Engineer: The target is a Caldanaerobius glyoxylase of beta-lactamase superfamily II. Its site is mostly loops, mixing hydrophobic side chains with histidines and charged residues.

Target sequence: MKITRYVSSGMLENCYVVEDENNKVCAVIDPGDVIDELIDHINGLNVGYIMLTHGHFDHIGGVQKIKAITSAPVVIHNGDVEMLKDPMLNLSAHVGMDISLKPDIVLNGGELIAVGEITINVVHTPGHTPGSVCYVCDGVMFSGDTIFAQSIGRTDFVGGDSKKIKDSIEMMIKLYPDVMLYPGHGESAMMREFVKNWSTLKLIL

Starting minibinder, 82 residues: MRRRASRRQFFDAMRRLAELARRNGVNPEDVMALAIRMRDAASSRGLDELIPEIMARMPEEDREEFREVVEEMRRLAEEEEQ

A model of the two together, with the target as the first chain:
Amino acid sequence: MKITRYVSSGMLENCYVVEDENNKVCAVIDPGDVIDELIDHINGLNVGYIMLTHGHFDHIGGVQKIKAITSAPVVIHNGDVEMLKDPMLNLSAHVGMDISLKPDIVLNGGELIAVGEITINVVHTPGHTPGSVCYVCDGVMFSGDTIFAQSIGRTDFVGGDSKKIKDSIEMMIKLYPDVMLYPGHGESAMMREFVKNWSTLKLIL
Amino acid sequence: MRRRASRRQFFDAMRRLAELARRNGVNPEDVMALAIRMRDAASSRGLDELIPEIMARMPEEDREEFREVVEEMRRLAEEEEQ
């Protein structure tokens, strides 16, 4: 399994390409921007899915272009389907982008998604948005904007819920104490390093 | 129109703030929260508290640039309401 990060020029959002090199198959997680190096990378791969951790504008801004190039299905949790379609809910209206997208695959949480020989577990982690998920595969968690290396996602955007994000984070710490976090913004970190800050972070909720 | 140009200028300014935030260990999500409060400000108190809190984490030269860009963003948000 090979993971490559591409950082958007806008909100410095992380797009991840998760690749089975032997089978030349990948998933693109949260393409927030159209980046030439990303396009060059996925040319020559079978893009099985465009997988979204949540529906905010900075994570979805490249979806239309990537889908047009690859024909890959767009995957999102049912809690963010309306957000994906509505520029006011996904916040794109505030920045003059006016993004509206339809999903191809709607998740409920608990699914297993195959990317070649890679198995991705979908975990519903609401709080940053109603449909926030983490994508978990062998020792790795794509945490979106739920868990960052040294902070957590804001809950004061529309649809946010501070009690739910706390419960989601505590669940993920318990289930996955040893993962490498690949967050929606900033650097990767071990979950064990995040946990050192958690006792302080949860008091702010 | 003027609203569309103003929105694009606002987003460009927000991108500049996000880079200043990243360079100083501030989460870009805090910049997005600022931007939204400037456009939908039901309470300017939250905005007036958040700006100094972010600026306090920066060296003097970055604080000056941050302040200038925030003032530009406020002007652009006001122009859009017209």

Analyst: None of these binders has been made or tested, so structures and binding effects alike are predictions. Each round mutates the parent, the best binder so far.

Engineer: Binder E19, in helix 1, grazes target L12. Would the E19K variant be a stronger or weaker candidate?

Analyst: Stronger, by prediction, so it becomes the parent. Lysine only brushes target S9 and L12, which hardly explains the gain.

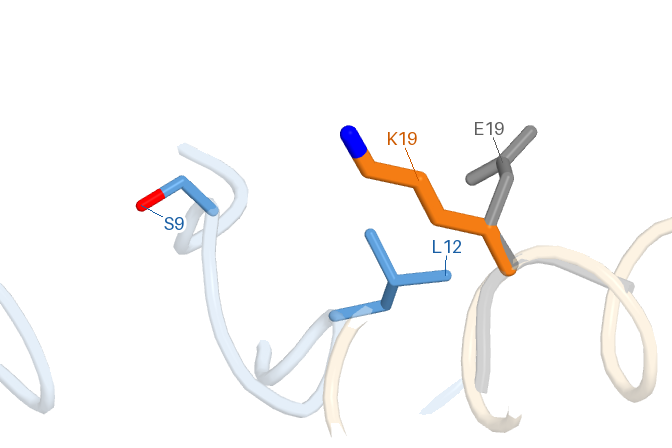
E19K is shown with the old side chain gray, the new one orange, and target S9 and L12 blue. Throughout, dashed lines are the polar contacts of just the one model drawn; the discussion ignores those that don't recur across predictions.

Engineer: Binder R15, in helix 1, rests on target G10, and M32, in helix 2, on F57, L91 and F157. Tell me whether R15K/M32I binds better or worse.

Analyst: Better in the prediction, and both mutations carry forward. Lysine keeps target G10, while isoleucine trades L91 for M11. Its branched shape may suit this hydrophobic patch, though either mutation could be responsible.

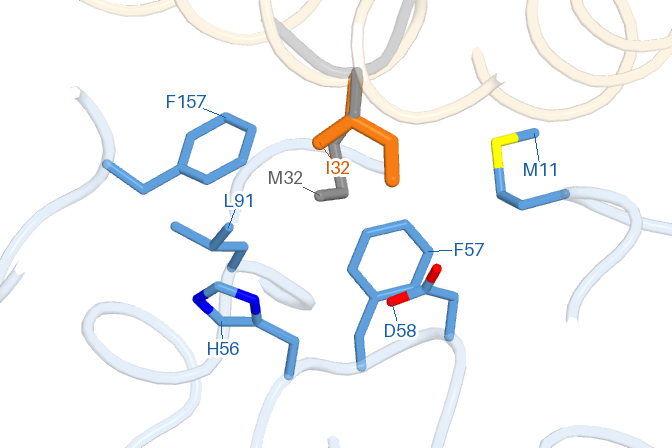
M32I is shown among target M11, F57, L91 and F157.

Engineer: Binder N27, in the loop before helix 2, lies against target F148. How does N27W change affinity?

Analyst: It lowers predicted affinity sharply. Tryptophan meets target H185 instead, and binder E29 and A33 lose contacts with target R154. The bulky ring probably unseats the start of helix 2.

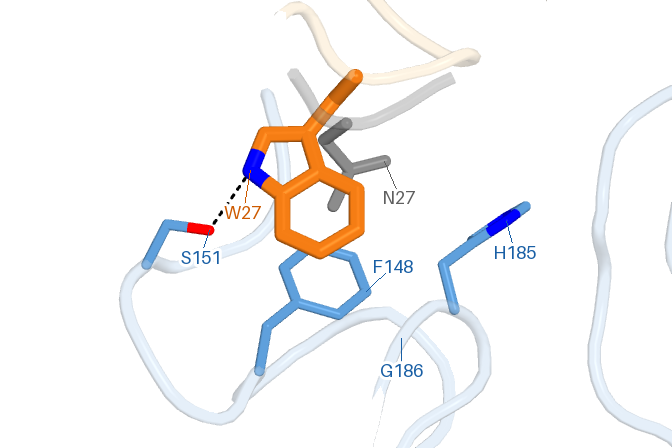
N27W is shown near target F148, S151 and H185.

Engineer: Binder M14, in helix 1, touches target M11 and V95. In helix 2, P28 touches target M11 and H185, and I32 touches M11, F57 and F157. In helix 3, L50 grazes target R154. Should M14I/P28I/I32V/L50P be avoided?

Analyst: Yes, modelled binding drops steeply. Both new isoleucines keep the old partners, but valine loses target M11 and proline has no stable contact. Thinner packing or a proline-disrupted helix could be to blame.

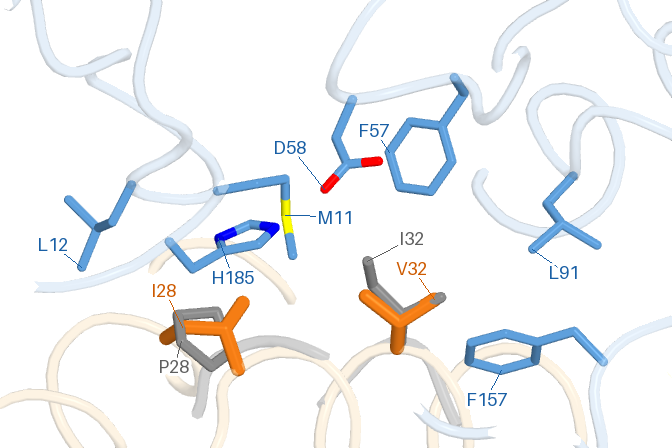
I32V and P28I are shown with target M11, F57, F157 and H185.

Engineer: Binder F10, in helix 1, only skims target H94. Would F10Q make a stronger or weaker candidate?

Analyst: Much weaker, as predicted, with no reliable placement on the target. So light a contact cannot explain that, but the ring may support the binder's own fold.

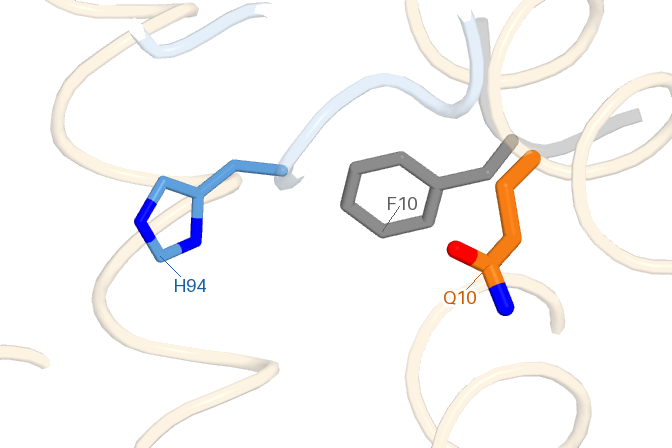
F10Q is shown beside target H94.

Engineer: In helix 1, binder F11 sits against target F57, V95 and M97, and A18 against target M11. Does F11N/A18L leave binding better or worse?

Analyst: Far worse in the model. Asparagine has no lasting contact, leucine scarcely reaches target M11, and the binder shifts. Losing a hydrophobic anchor is a plausible cause, though leucine's bulk may contribute.

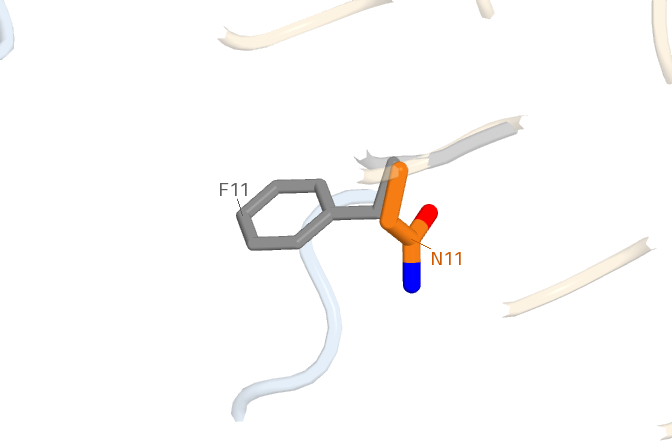
F11N is shown with the old binder laid onto the new pose and no target residue close enough to draw.

Engineer: In helix 1, binder R7 touches target G96 and forms a salt bridge with D98, while binder F10 skims H94 and K15 meets G10. In helix 2, R39 hydrogen-bonds to target H94's backbone. What does R7K/F10L/K15E/R39A do to affinity?

Analyst: It is expected to fall greatly. The new residues still reach target G96, G10 and, faintly, H94, but the salt bridge and hydrogen bond disappear. The two arginines may secure this edge of the interface.

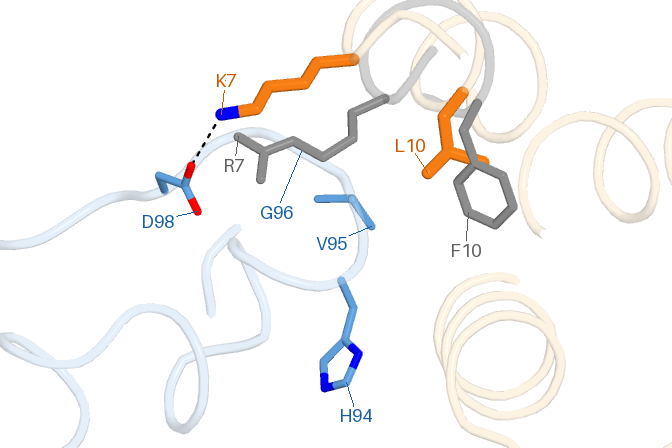
R7K and F10L are shown with target H94, V95, G96 and D98.

Engineer: In helix 2, binder E29 contacts target F148, R154 and the similarly charged D145, while R37 pairs with target D156 near R154. Binder F11 covers target F57, V95 and M97, and L50 grazes target R154. Should F11S/E29Q/R37S/L50A be avoided?

Analyst: Yes, predicted binding drops. Glutamine gains hydrogen bonds to target H128 and D145, but binder S11 hardly touches its patch, and S37 and A50 make no consistent contact. The lost ring may outweigh any benefit from the amide.

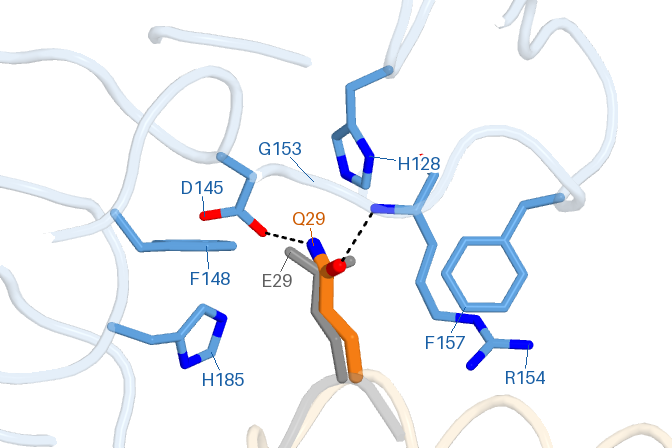
E29Q is shown among target H128, D145, F148, R154 and F157.

Engineer: Binder F10 has just that light touch on target H94. Would F10L alone be stronger or weaker?

Analyst: Weaker, the prediction suggests. Leucine still skims H94, but binder R39 loses its hydrogen bond there, and the salt bridge to target D98 passes from binder R7 to R4. Phenylalanine may help position its neighbours.

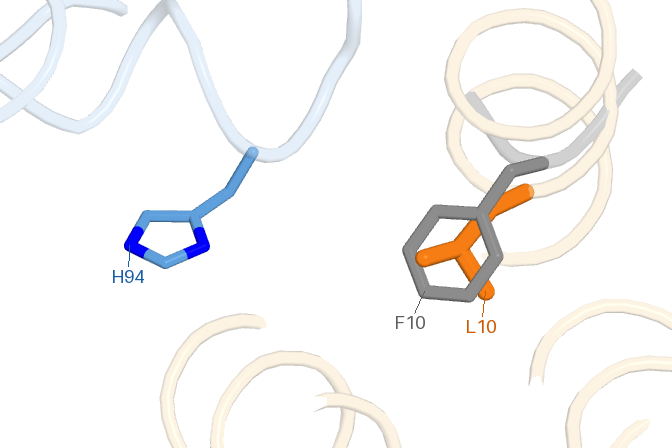
F10L is shown beside target H94.

Engineer: Binder R22, late in helix 1, leans on target L12, while F10 brushes target H94. Tell me whether F10D/R22N binds better or worse than the parent.

Analyst: Worse, as computed. Asparagine retains target L12, and aspartate has no settled contact. Removing binder F10 again looks costly, although R22N's share is unknown.

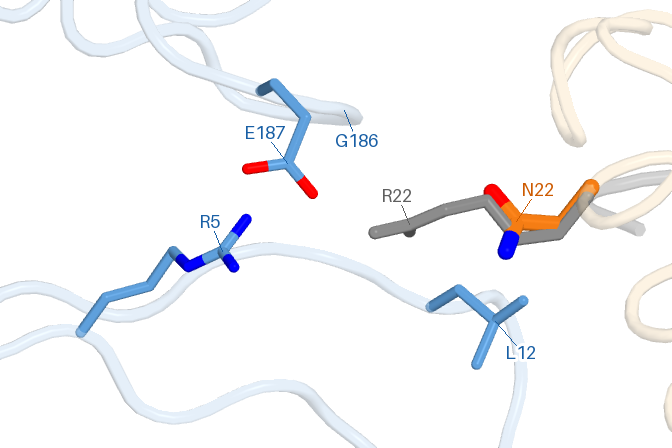
R22N is shown near target R5, L12 and E187.

Engineer: Binder E29 sits against target D145 and F148 and hydrogen-bonds to R154's backbone. How does E29Y change affinity?

Analyst: Predicted affinity falls heavily, and no convincing bound arrangement emerges. Tyrosine is probably too large for this polar pocket.

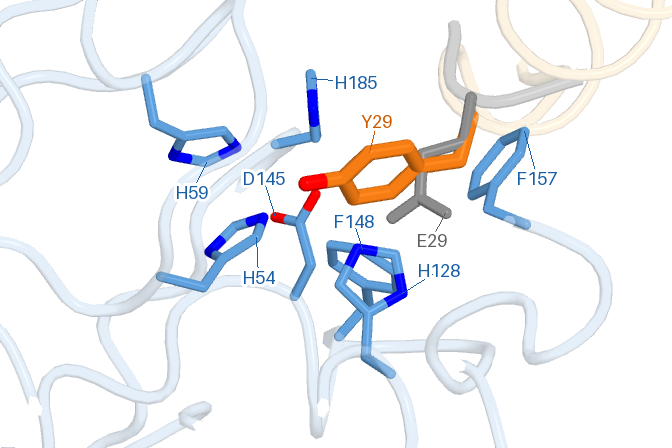
E29Y is laid onto the earlier design's pose, near target H54, H59, H128, D145 and H185.

Engineer: Along helix 2, binder E29 adjoins target D145, and A33 touches target R154 and F157. Binder I36 meets L91, H94 and F157, and R37 pairs with target D156 beside the positive R154. Should E29N/A33M/I36V/R37H be avoided?

Analyst: No, it boosts predicted binding and becomes the parent. Asparagine hydrogen-bonds to target D145 and touches F157, while methionine spans R154, D156 and F157. Valine keeps H94 and F157, and histidine makes no regular contact. Relief of two charge repulsions and methionine's broader packing may outweigh the lost salt bridge, but no single mutation can be credited.

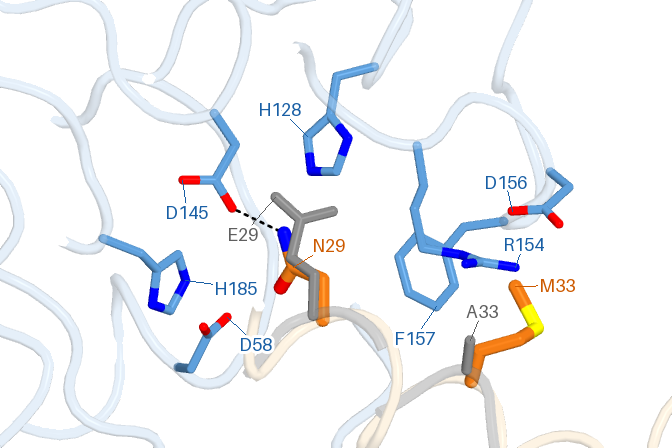
E29N and A33M are shown with target D145, R154, D156 and F157.

Engineer: Binder F11 now touches target M11, V95 and M97, and binder M14 shares the first two. Binder I32 meets M11, F57, D58 and F157, and L50 grazes target R154. Would F11W/M14I/I32L/L50K be stronger or weaker?

Analyst: Weaker, according to the model. Tryptophan adds target G10 and F57, but binder I14 and L32 both lose target M11, and lysine brings positive charge near R154. Those costs may exceed what the larger ring offers.

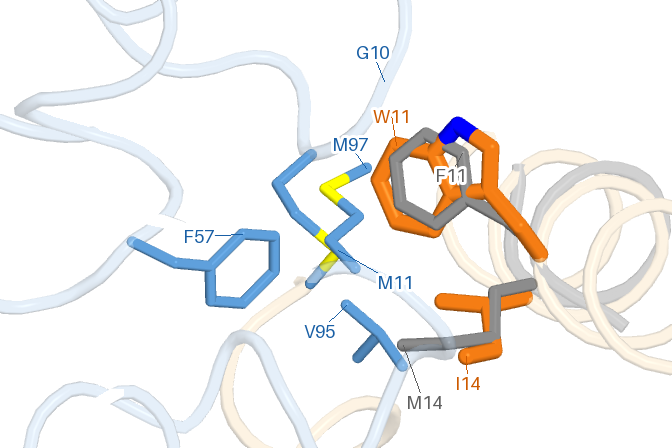
F11W and M14I are shown with target G10, M11, F57, V95 and M97.

Engineer: Binder R22 touches target L12 and now pairs with E187. In helix 2, N29 bonds to target D145, D30 pairs with target R154, and I32 lies against target M11, F57, D58 and F157. Does R22L/N29D/D30G/I32V bind better or worse?

Analyst: Far worse, by prediction. Both salt bridges go, and valine loses target D58. The new aspartate bonds to target H185 but sits near the acidic D58 and D145. Repulsion probably contributes, and glycine may loosen the helix.

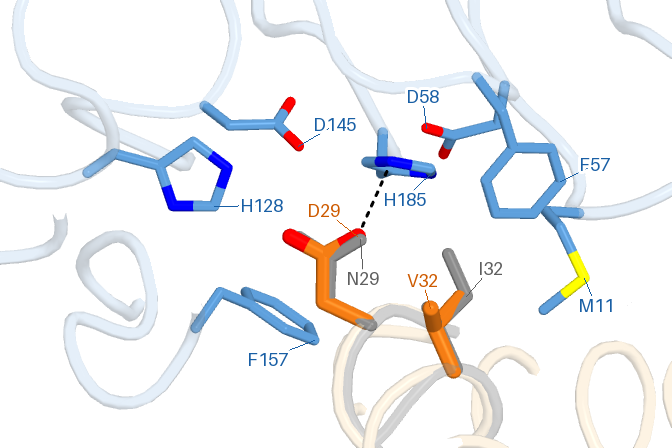
N29D and I32V are shown with target F57, D58, D145 and H185.

Engineer: Binder N29 contacts target D145 and F157, with I32 alongside on the patch around target F57. How does N29V/I32R affect affinity?

Analyst: Computed affinity drops drastically, with no dependable binding position. Valine's side chain cannot hydrogen-bond, and arginine would put charge in a largely hydrophobic spot. Either could account for it.

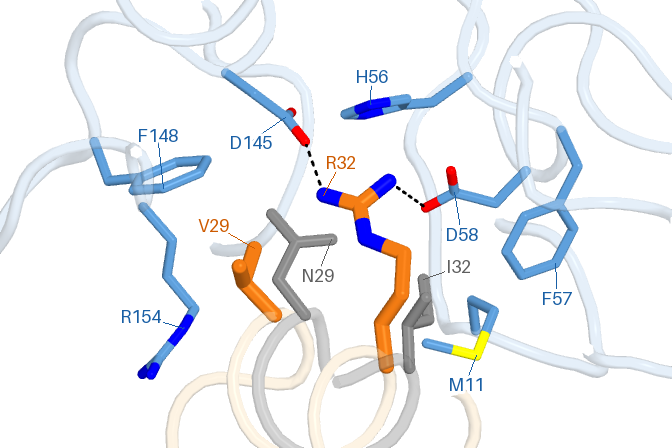
I32R and N29V are shown with target M11, F57, D58 and D145.

Engineer: Binder M14 rests on target M11 and V95. Should M14L be avoided?

Analyst: Not necessarily, since it is predicted to be about neutral, though the parent stays. Leucine keeps both contacts, suggesting that a similar hydrophobic side chain can serve here.

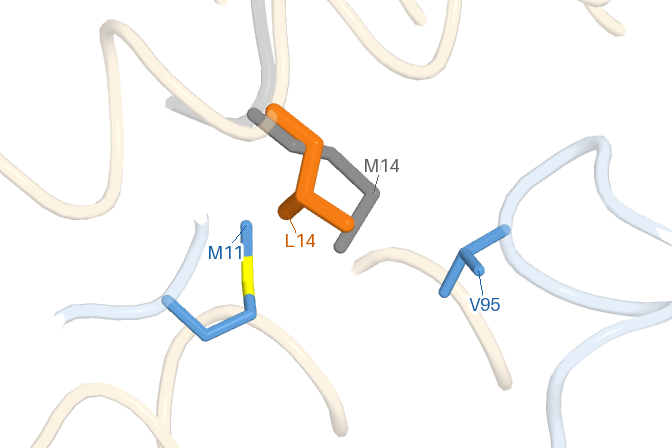
M14L is shown with target M11 and V95.

Engineer: Which design is best overall?

Analyst: The one carrying R15K/E19K/E29N/M32I/A33M/I36V/R37H. It is predicted to bind far better than the start, with a confidently modelled interface.

Its sequence: MRRRASRRQFFDAMKRLAKLARRNGVNPNDVIMLAVHMRDAASSRGLDELIPEIMARMPEEDREEFREVVEEMRRLAEEEEQ

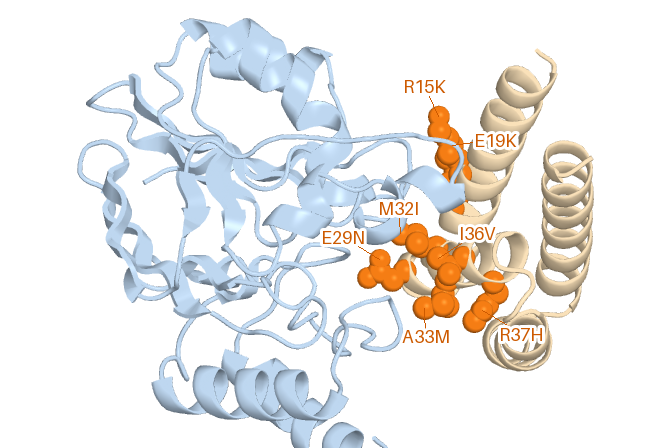
The whole final complex shows the target pale blue, the binder pale orange, and side chains that differ from the start as orange spheres.

Engineer: What does this target want from a binder?

Analyst: The predictions favor a hydrophobic face built from two helices. Binder F11 and methionine or leucine at 14 cover target M11 and V95, while binder I32, M33 and V36 surround target F157. At binder position 29, they favor a small, neutral hydrogen-bond donor for target D145, although asparagine appears only with other mutations.

Around that core, the favored design keeps salt bridges from binder R7, R22 and D30 to target D98, E187 and R154, respectively, and binder R39's hydrogen bond to target H94. Binder F10 and K19 are preferred despite their modest contacts.

Single mutations argue against replacing binder F10 or placing large aromatics at 27 or 29. Less certainly, the combinations argue against small polar residues at 11, negative charge at 29, arginine at 32, and giving up packing against target M11.